Shaping a minibinder against aspartate kinase

The starting design is a 92-residue minibinder that sits against a helix and a neighbouring strand of aspartate kinase from Clostridia. The structures and binding effects described here are all computed, and none has been measured.

Starting design: ESELLKFMKKKGEFKDVLKVLIKAIMKKYNISKNEAKKKLLEDLGIEVIDGKVDDNFGDSSDVDDEEVEEFKKHIDNIEDLVEALIEYAANN

Target, possibly a single domain of the enzyme: MKIIESISVSEDITLFSLSDFPADISFVAGIFDKIAETGIDVDMISQFLPNGSHSGLSFTVSDDDFGGVLETATQLRAVNRKIKISVSSGNCKISISGADMKGRPGVAARVFKAAADAGSDIRMINTSETDISLLVVKADVDATVAAIKKEFE

In silico complex, binder last:
Amino acid sequence: MKIIESISVSEDITLFSLSDFPADISFVAGIFDKIAETGIDVDMISQFLPNGSHSGLSFTVSDDDFGGVLETATQLRAVNRKIKISVSSGNCKISISGADMKGRPGVAARVFKAAADAGSDIRMINTSETDISLLVVKADVDATVAAIKKEFE
Amino acid sequence: ESELLKFMKKKGEFKDVLKVLIKAIMKKYNISKNEAKKKLLEDLGIEVIDGKVDDNFGDSSDVDDEEVEEFKKHIDNIEDLVEALIEYAANN
Repeated sequence: MKIIESISVSEDITLFSLSDFPADISFVAGIFDKIAETGIDVDMISQFLPNGSHSGLSFTVSDDDFGGVLETATQLRAVNRKIKISVSSGNCKISISGADMKGRPGVAARVFKAAADAGSDIRMINTSETDISLLVVKADVDATVAAIKKEFE
Repeated sequence: ESELLKFMKKKGEFKDVLKVLIKAIMKKYNISKNEAKKKLLEDLGIEVIDGKVDDNFGDSSDVDDEEVEEFKKHIDNIEDLVEALIEYAANN
């Protein structure tokens, strides 16, 4: 029985990170409303509420959508000049899928250990019952995939 | 209203303004396209991690060279450029 049924890699992924904005869900929803108006497909999303009044938000889009997100970020900066924005293009998403991951504790821990043993710079993690996604720099992809495959042989 | 903002409004679309602007920066400062993209983002206060910006951003293959020269003539300093671009984005 295979716990992991497939491993796939998506290339040309841009990571956007926003910080120093109000720590409330209405403001976050407003950011994504603006992005949605441009027709851009947002993939991985992570939010931090580190210490009270200010929040951090990271998300990924295709490199092809970089310009549209930049326009949105510039519009947000016009309204709130304190928002910090950072970008990183040319990342890769490693997607690990398997129906038998559902209800099976420890699968994510094994994936993370394999990636750590390979020395991977993991920039973002998303998990569901049947999927684990890792955002890594392109240089780390091959070693990370090989280590995960070996772990689940 | 700065001359740069006037030219930006005549161009119309934000993506098209960026294409012309990146090429104008390249020519004004005699730097590569990647350096010009990075310079624009950093001047907008956007931190670029890893030093790489998307290859498709700012593709100048379909940009009118005469428009580029007009933008180049009106770029006096980075503060004027940044202010004009932010105001342009806010009004679109």

Residues belong to the binder unless marked as the target's. F14, L41, F57, I86 and A89 lie along the target helix, from target F66 to A78. In a long loop, E47 and I49 pair backbone to backbone with the target strand at I85 and V87. Further along, D50 forms a salt bridge with target R123, and D54 and N56 sit by the target's acidic D63 and D64. Each design is compared with its parent sequence, the best one so far.

Does F14→N/E47→S/F57→L tend to improve or spoil binding?

Prediction: It spoils it badly, and the binder can no longer be placed reliably. In the parent, F14 rests on target E71 and T74, F57 covers target F66, G67 and L70, and E47 pairs with the strand. Removing two aromatic rings plausibly strips away too much nonpolar contact.

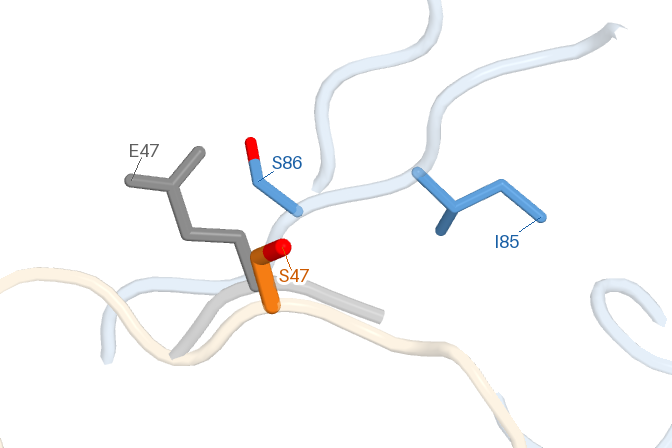
E47→S beside target I85 and S86, with the old side chain gray, the new one orange and target residues blue. Throughout, dashed lines are the polar contacts of just the one model drawn; the text counts only contacts that most of the models share.

Would you estimate that F14→K/G45→W/F57→W strengthens, weakens or preserves binding?

Prediction: It weakens it greatly, leaving no dependable bound arrangement. Lysine brings charge where F14 lay against the helix, and tryptophan may crowd the site of F57. G45, whose backbone hydrogen-bonds to target R77, may also need glycine's flexibility.

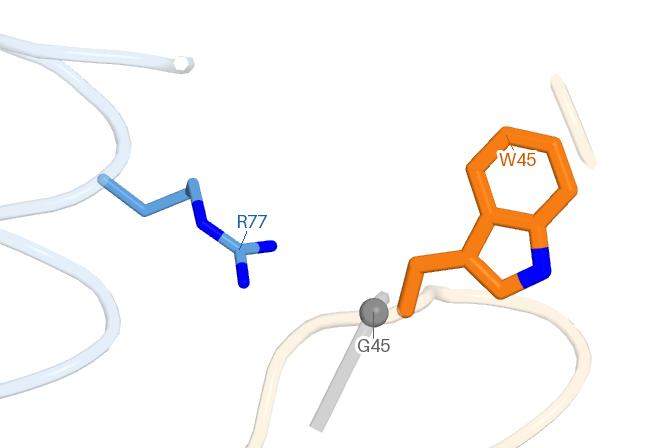
G45→W near target R77, with the variant laid onto the parent's pose.

How does E47→Q/D50→Q/D54→N change binding?

Prediction: It leaves binding about as it is, and the parent stays. Q47 keeps the strand pairing, which uses backbone atoms. Q50 touches target R123 without the salt bridge, while N54 replaces a like-charge encounter with hydrogen bonds to target S89 and the backbone of target D63. Gains and losses may cancel.

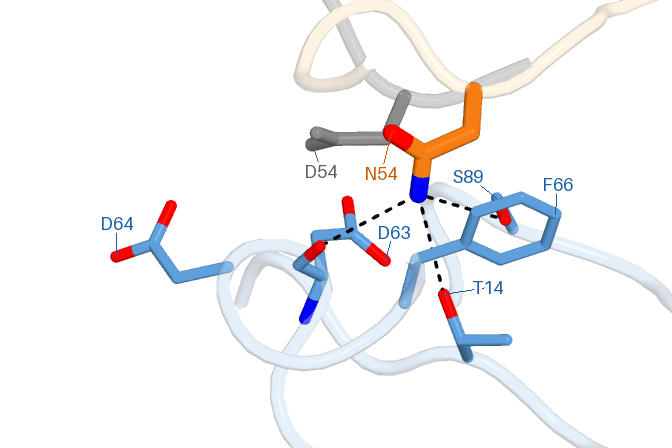
D54→N among target D63, D64, F66 and S89.

Can F14→Q/E47→Q/N92→W out-bind the parent sequence?

Prediction: No, it falls far short, and its placement is uncertain. Q47 was tolerated in the previous design, so suspicion falls on losing the F14 ring, or on adding bulk at position 92, which only grazed target Q75.

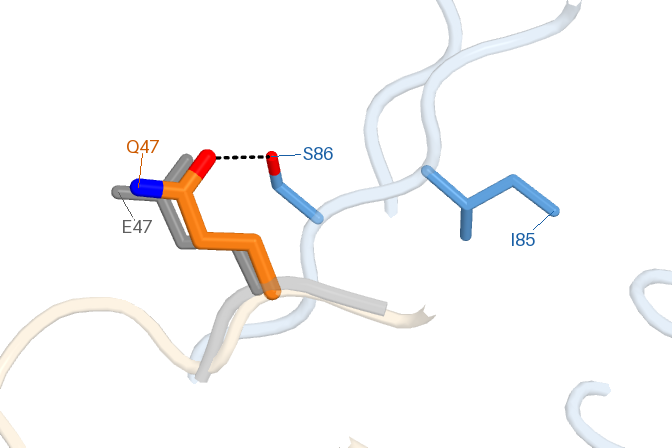
E47→Q beside target I85 and S86.

Is L44→P/K52→R/N56→R a better binder than the parent sequence?

Prediction: No, it is much poorer, with no clear seat on the target. The L44 backbone hydrogen-bonded to target R77, and proline may distort the binder helix there. Arginine could also disrupt the hydrogen bond from N56 to target D64. K52 had little contact to lose.

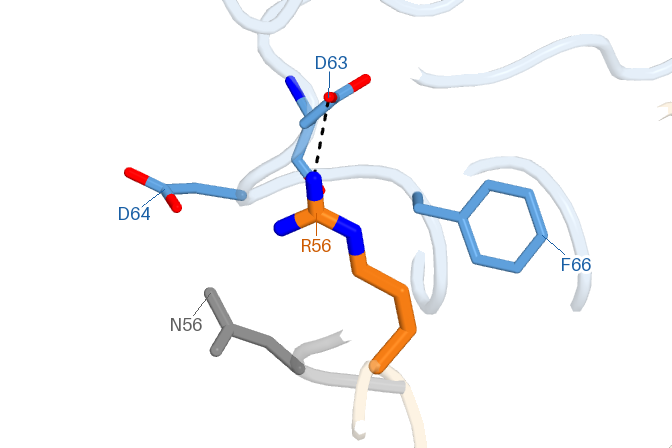
N56→R near target D63, D64 and F66.

What happens to binding with I49→T/D54→N?

Prediction: It likely stays put, so neither mutation is kept. T49 gives up isoleucine's contacts with target S86 and S88, but keeps the pairing with target V87 and adds a hydrogen bond to that backbone. N54 again removes a negative charge beside target D63 and D64, again in a design with no net gain.

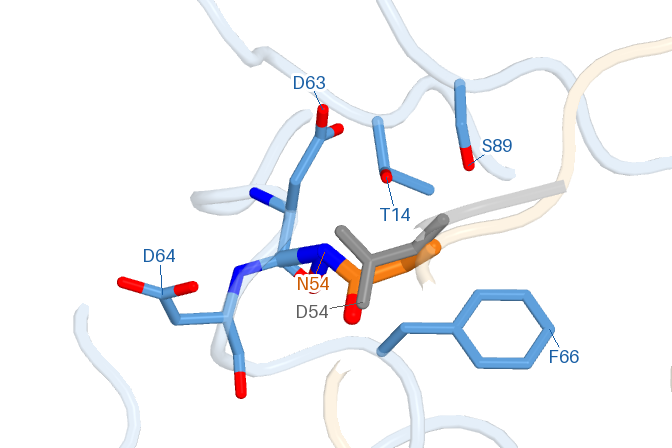
D54→N with target D63, D64, F66 and S89.

Does F14→M/K52→T tend to help or hurt binding?

Prediction: It tends to help, and this becomes the parent sequence. Methionine, long and nonpolar, keeps the contacts with target E71 and T74. T52 meets target F66, whereas lysine only brushed target S89, and L18 and I22 now reach target L70. Better coverage of the helix may explain the gain, though neither mutation is tested alone.

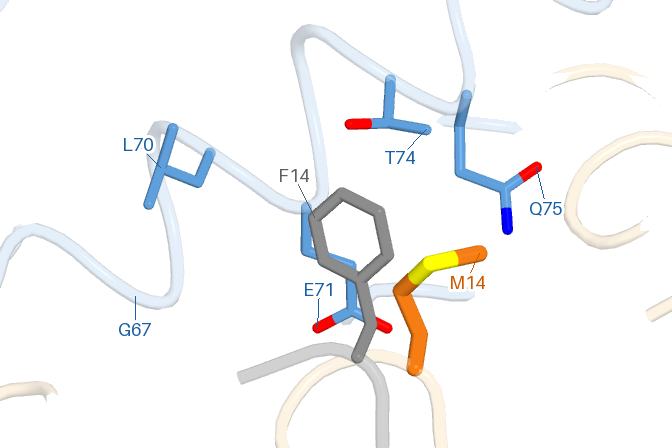
F14→M against target L70, E71 and T74.

What is your best estimate for M14→D/A90→W: stronger, weaker or unchanged?

Prediction: Far weaker, with no trustworthy model of the complex. Aspartate would put a negative charge where methionine touched target E71, inviting repulsion. Tryptophan may also be too large where A90 just reached target A78.

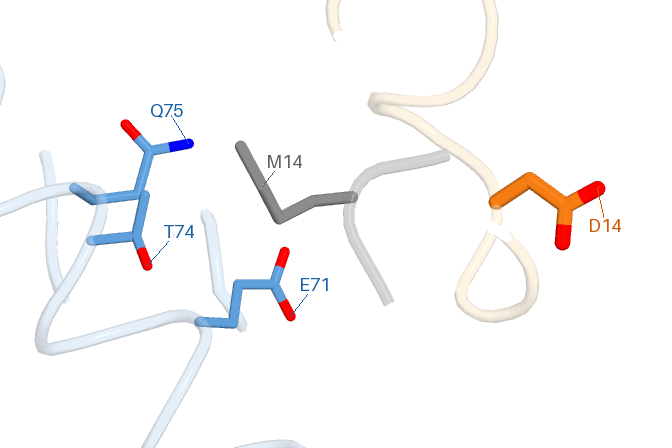
M14→D near target E71, T74 and Q75, with the variant laid onto the parent's pose.

What does L41→F/I46→Q do to binding?

Prediction: It erodes it severely, and the binder finds no convincing position. L41 lay against target F66 and L70, and I46 against target A73, I85 and V87. This nonpolar surface between helix and strand probably suits a polar amide poorly, and a rigid ring may not fit leucine's space.

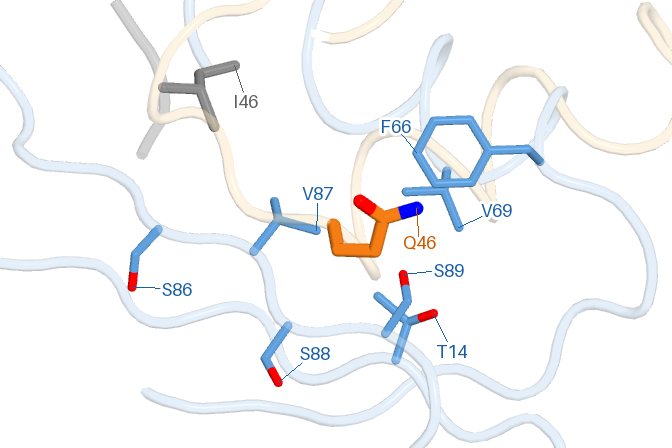
I46→Q near target F66, V69 and V87, with the variant laid onto the parent's pose.

Can M14→F/L81→A/I86→M bind more tightly than its parent?

Prediction: Yes, and all three mutations carry forward. The binder shifts, and the restored F14 touches target L70 as well as E71 and T74, while L18 and I22 lose their contacts. M86 meets target R77, A78 and R81, as isoleucine did, and position 81 of the binder makes no steady contact in either form. The contacts do not single out a cause.

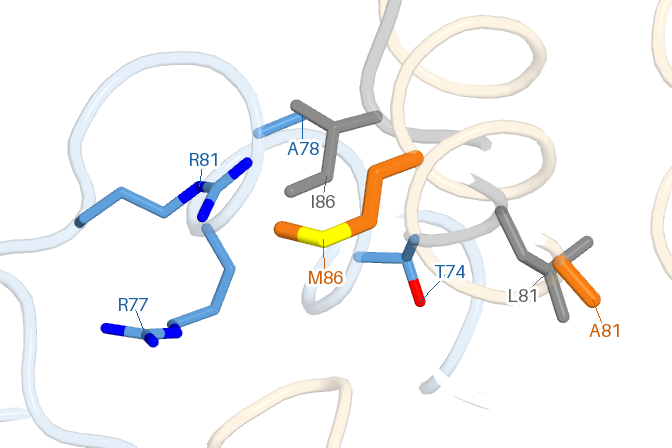
I86→M and L81→A, shown with target T74, R77, A78 and R81.

Is the N30→D/M86→K version the better binder?

Prediction: No, it is poorer than its parent. K86 loses methionine's hold on target R77, A78 and R81 and only skims target T74. A positive charge near two arginines is the likelier cause, since position 30 has no steady target contact before or after.

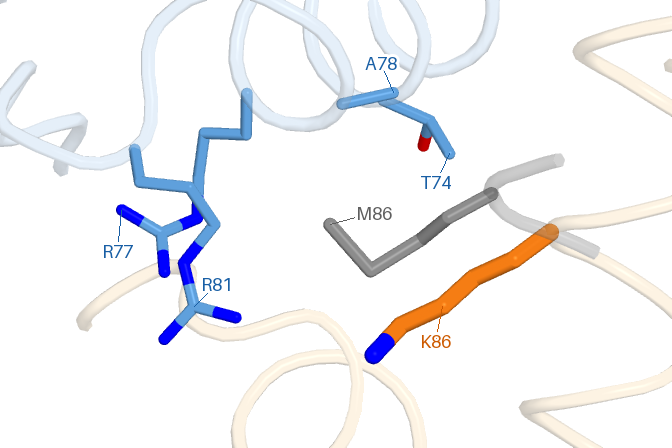
M86→K beside target T74, R77, A78 and R81.

Where does binding go with F14→Q/G45→W?

Prediction: It likely drops sharply, and no reliable placement emerges. Polar glutamine replaces the ring spanning target L70, E71 and T74, while tryptophan adds bulk where glycine lightly touched target R77 and I85. Either could be responsible.

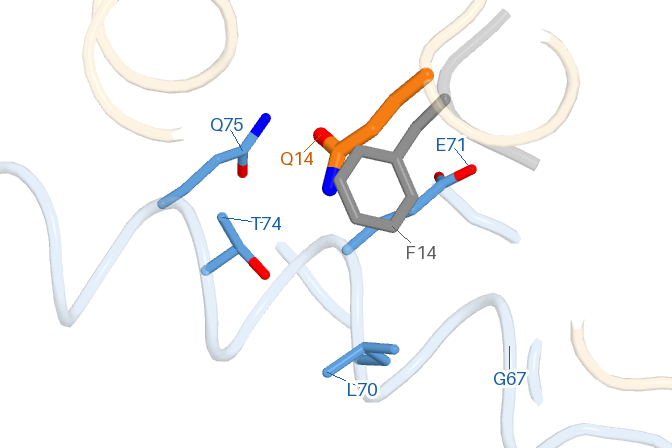
F14→Q by target L70, E71 and T74.

Is F14→I/A89→L likely to improve or spoil binding?

Prediction: It spoils it considerably. The binder shifts, and I14 touches target G67 instead of L70, E71 and T74. L89 meets target E71 and T74, losing alanine's backbone hydrogen bond to target Q75. Both newcomers are nonpolar, which suggests that shape matters too along this helix.

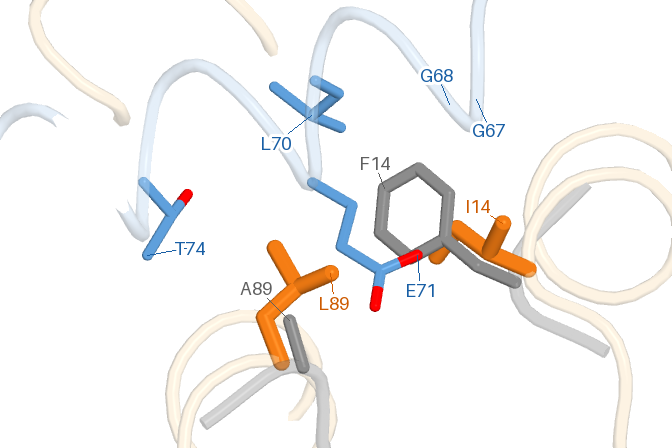
F14→I and A89→L near target G67, E71 and T74, with the parent laid onto the new pose.

Would you expect F7→L/K38→L/D54→P to strengthen, weaken or preserve binding?

Prediction: It strengthens it, giving a new parent sequence. P54 stays against target D63 without the like charge and adds contacts with target F66 and S89. V48 and I49 gain contacts on the target strand, while positions 7 and 38 still make no steady contact. The N54 designs removed the same charge and only tied, so proline's shape or stiffness may matter, although the other two mutations could act through the fold.

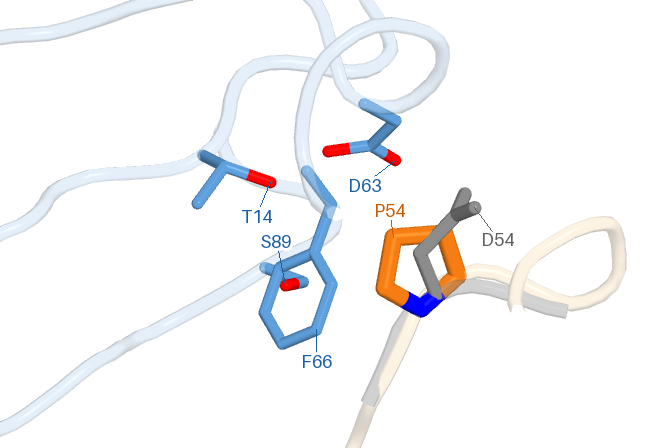
D54→P among target T14, D63, F66 and S89.

Briefly, how does K15→D/N34→K affect binding?

Prediction: It leaves it much the same, and the parent is retained. Neither original residue had a steady target contact. D15 now only brushes target G67 and G68, and K34 remains out of contact.

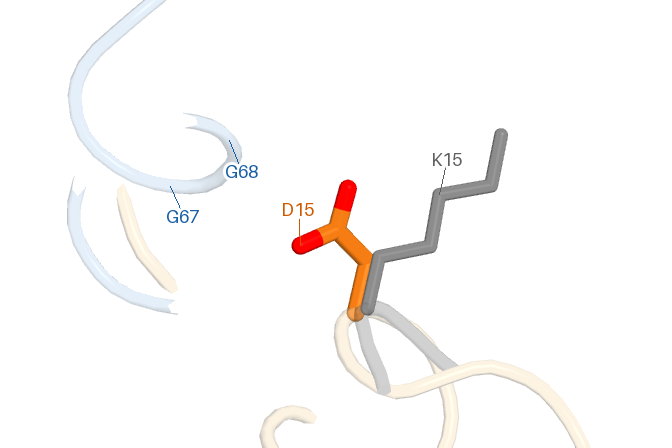
K15→D near target G67 and G68.

Can F14→Y/D50→Y/A90→L outdo the parent sequence?

Prediction: No, it roughly ties and is not carried forward. Y14 keeps the ring's contacts and adds a hydrogen bond to target T74. Y50 trades the salt bridge with target R123 for a hydrogen bond to target D121 and contact with target V137. L90 sits more fully on target A78. The additions may simply offset the lost bridge.

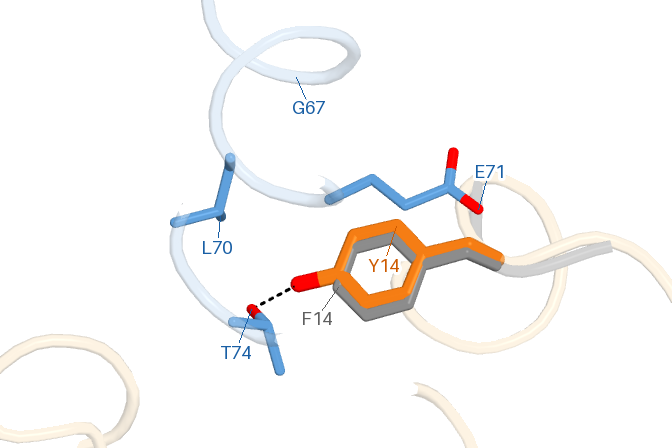
F14→Y against target L70, E71 and T74.

Does F14→R/E47→T make a better binder than its parent?

Prediction: No, a far poorer one. R14 still touches target E71 but loses target L70 and T74. T47 preserves the pairing with target I85 and V87 and the contact with target S86, so the missing ring is the more likely cause.

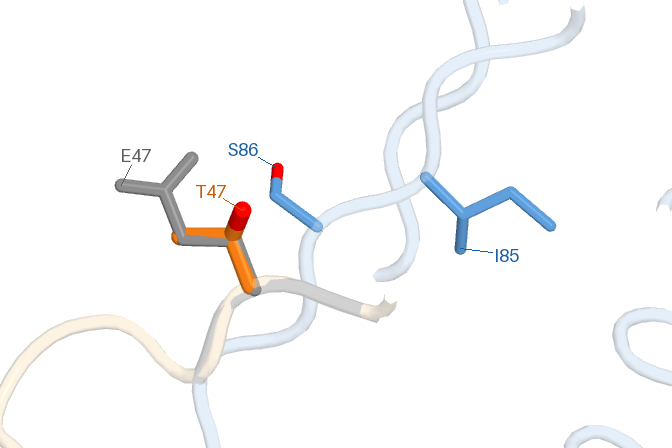
E47→T beside target I85 and S86.

The best design overall carries F7→L/K38→L/K52→T/D54→P/L81→A/I86→M relative to the start. It is predicted to bind far better than the starting design, with a confidently modelled interface.

Final sequence: ESELLKLMKKKGEFKDVLKVLIKAIMKKYNISKNEAKLKLLEDLGIEVIDGTVPDNFGDSSDVDDEEVEEFKKHIDNIEDAVEALMEYAANN

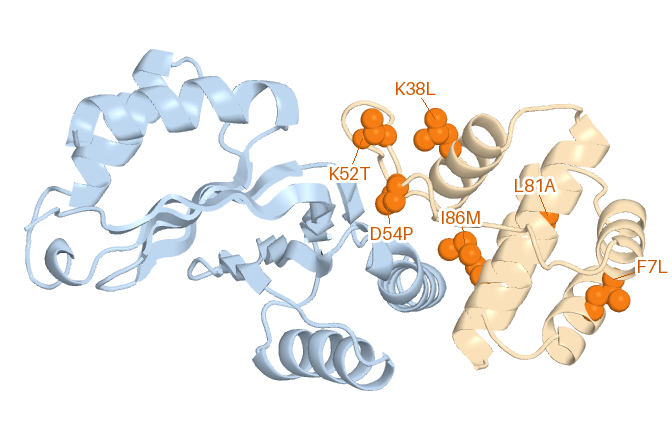
The final complex, with the target pale blue, the binder pale orange and side chains that differ from the start as orange spheres.

For this target, the predictions favor well-fitted nonpolar side chains along the helix and backbone pairing along the strand. Position 14 appears to want an aromatic ring or methionine against target E71 and T74. L41 and F57 cover target F66 and L70, and I46 covers target I85 and V87. Positions 47 and 49 supply the backbone hydrogen bonds and tolerate some side-chain change. The favored design also has proline at 54 beside target D63, methionine at 86 by target R77 and R81, and a small alanine at 89. The D50 salt bridge appears replaceable.

The predictions argue against charged residues, amides or isoleucine at 14, lysine at 86, glutamine at 46, proline at 44 and tryptophan at 45. Each appears only alongside other mutations, so these cautions are inferences from the combined results.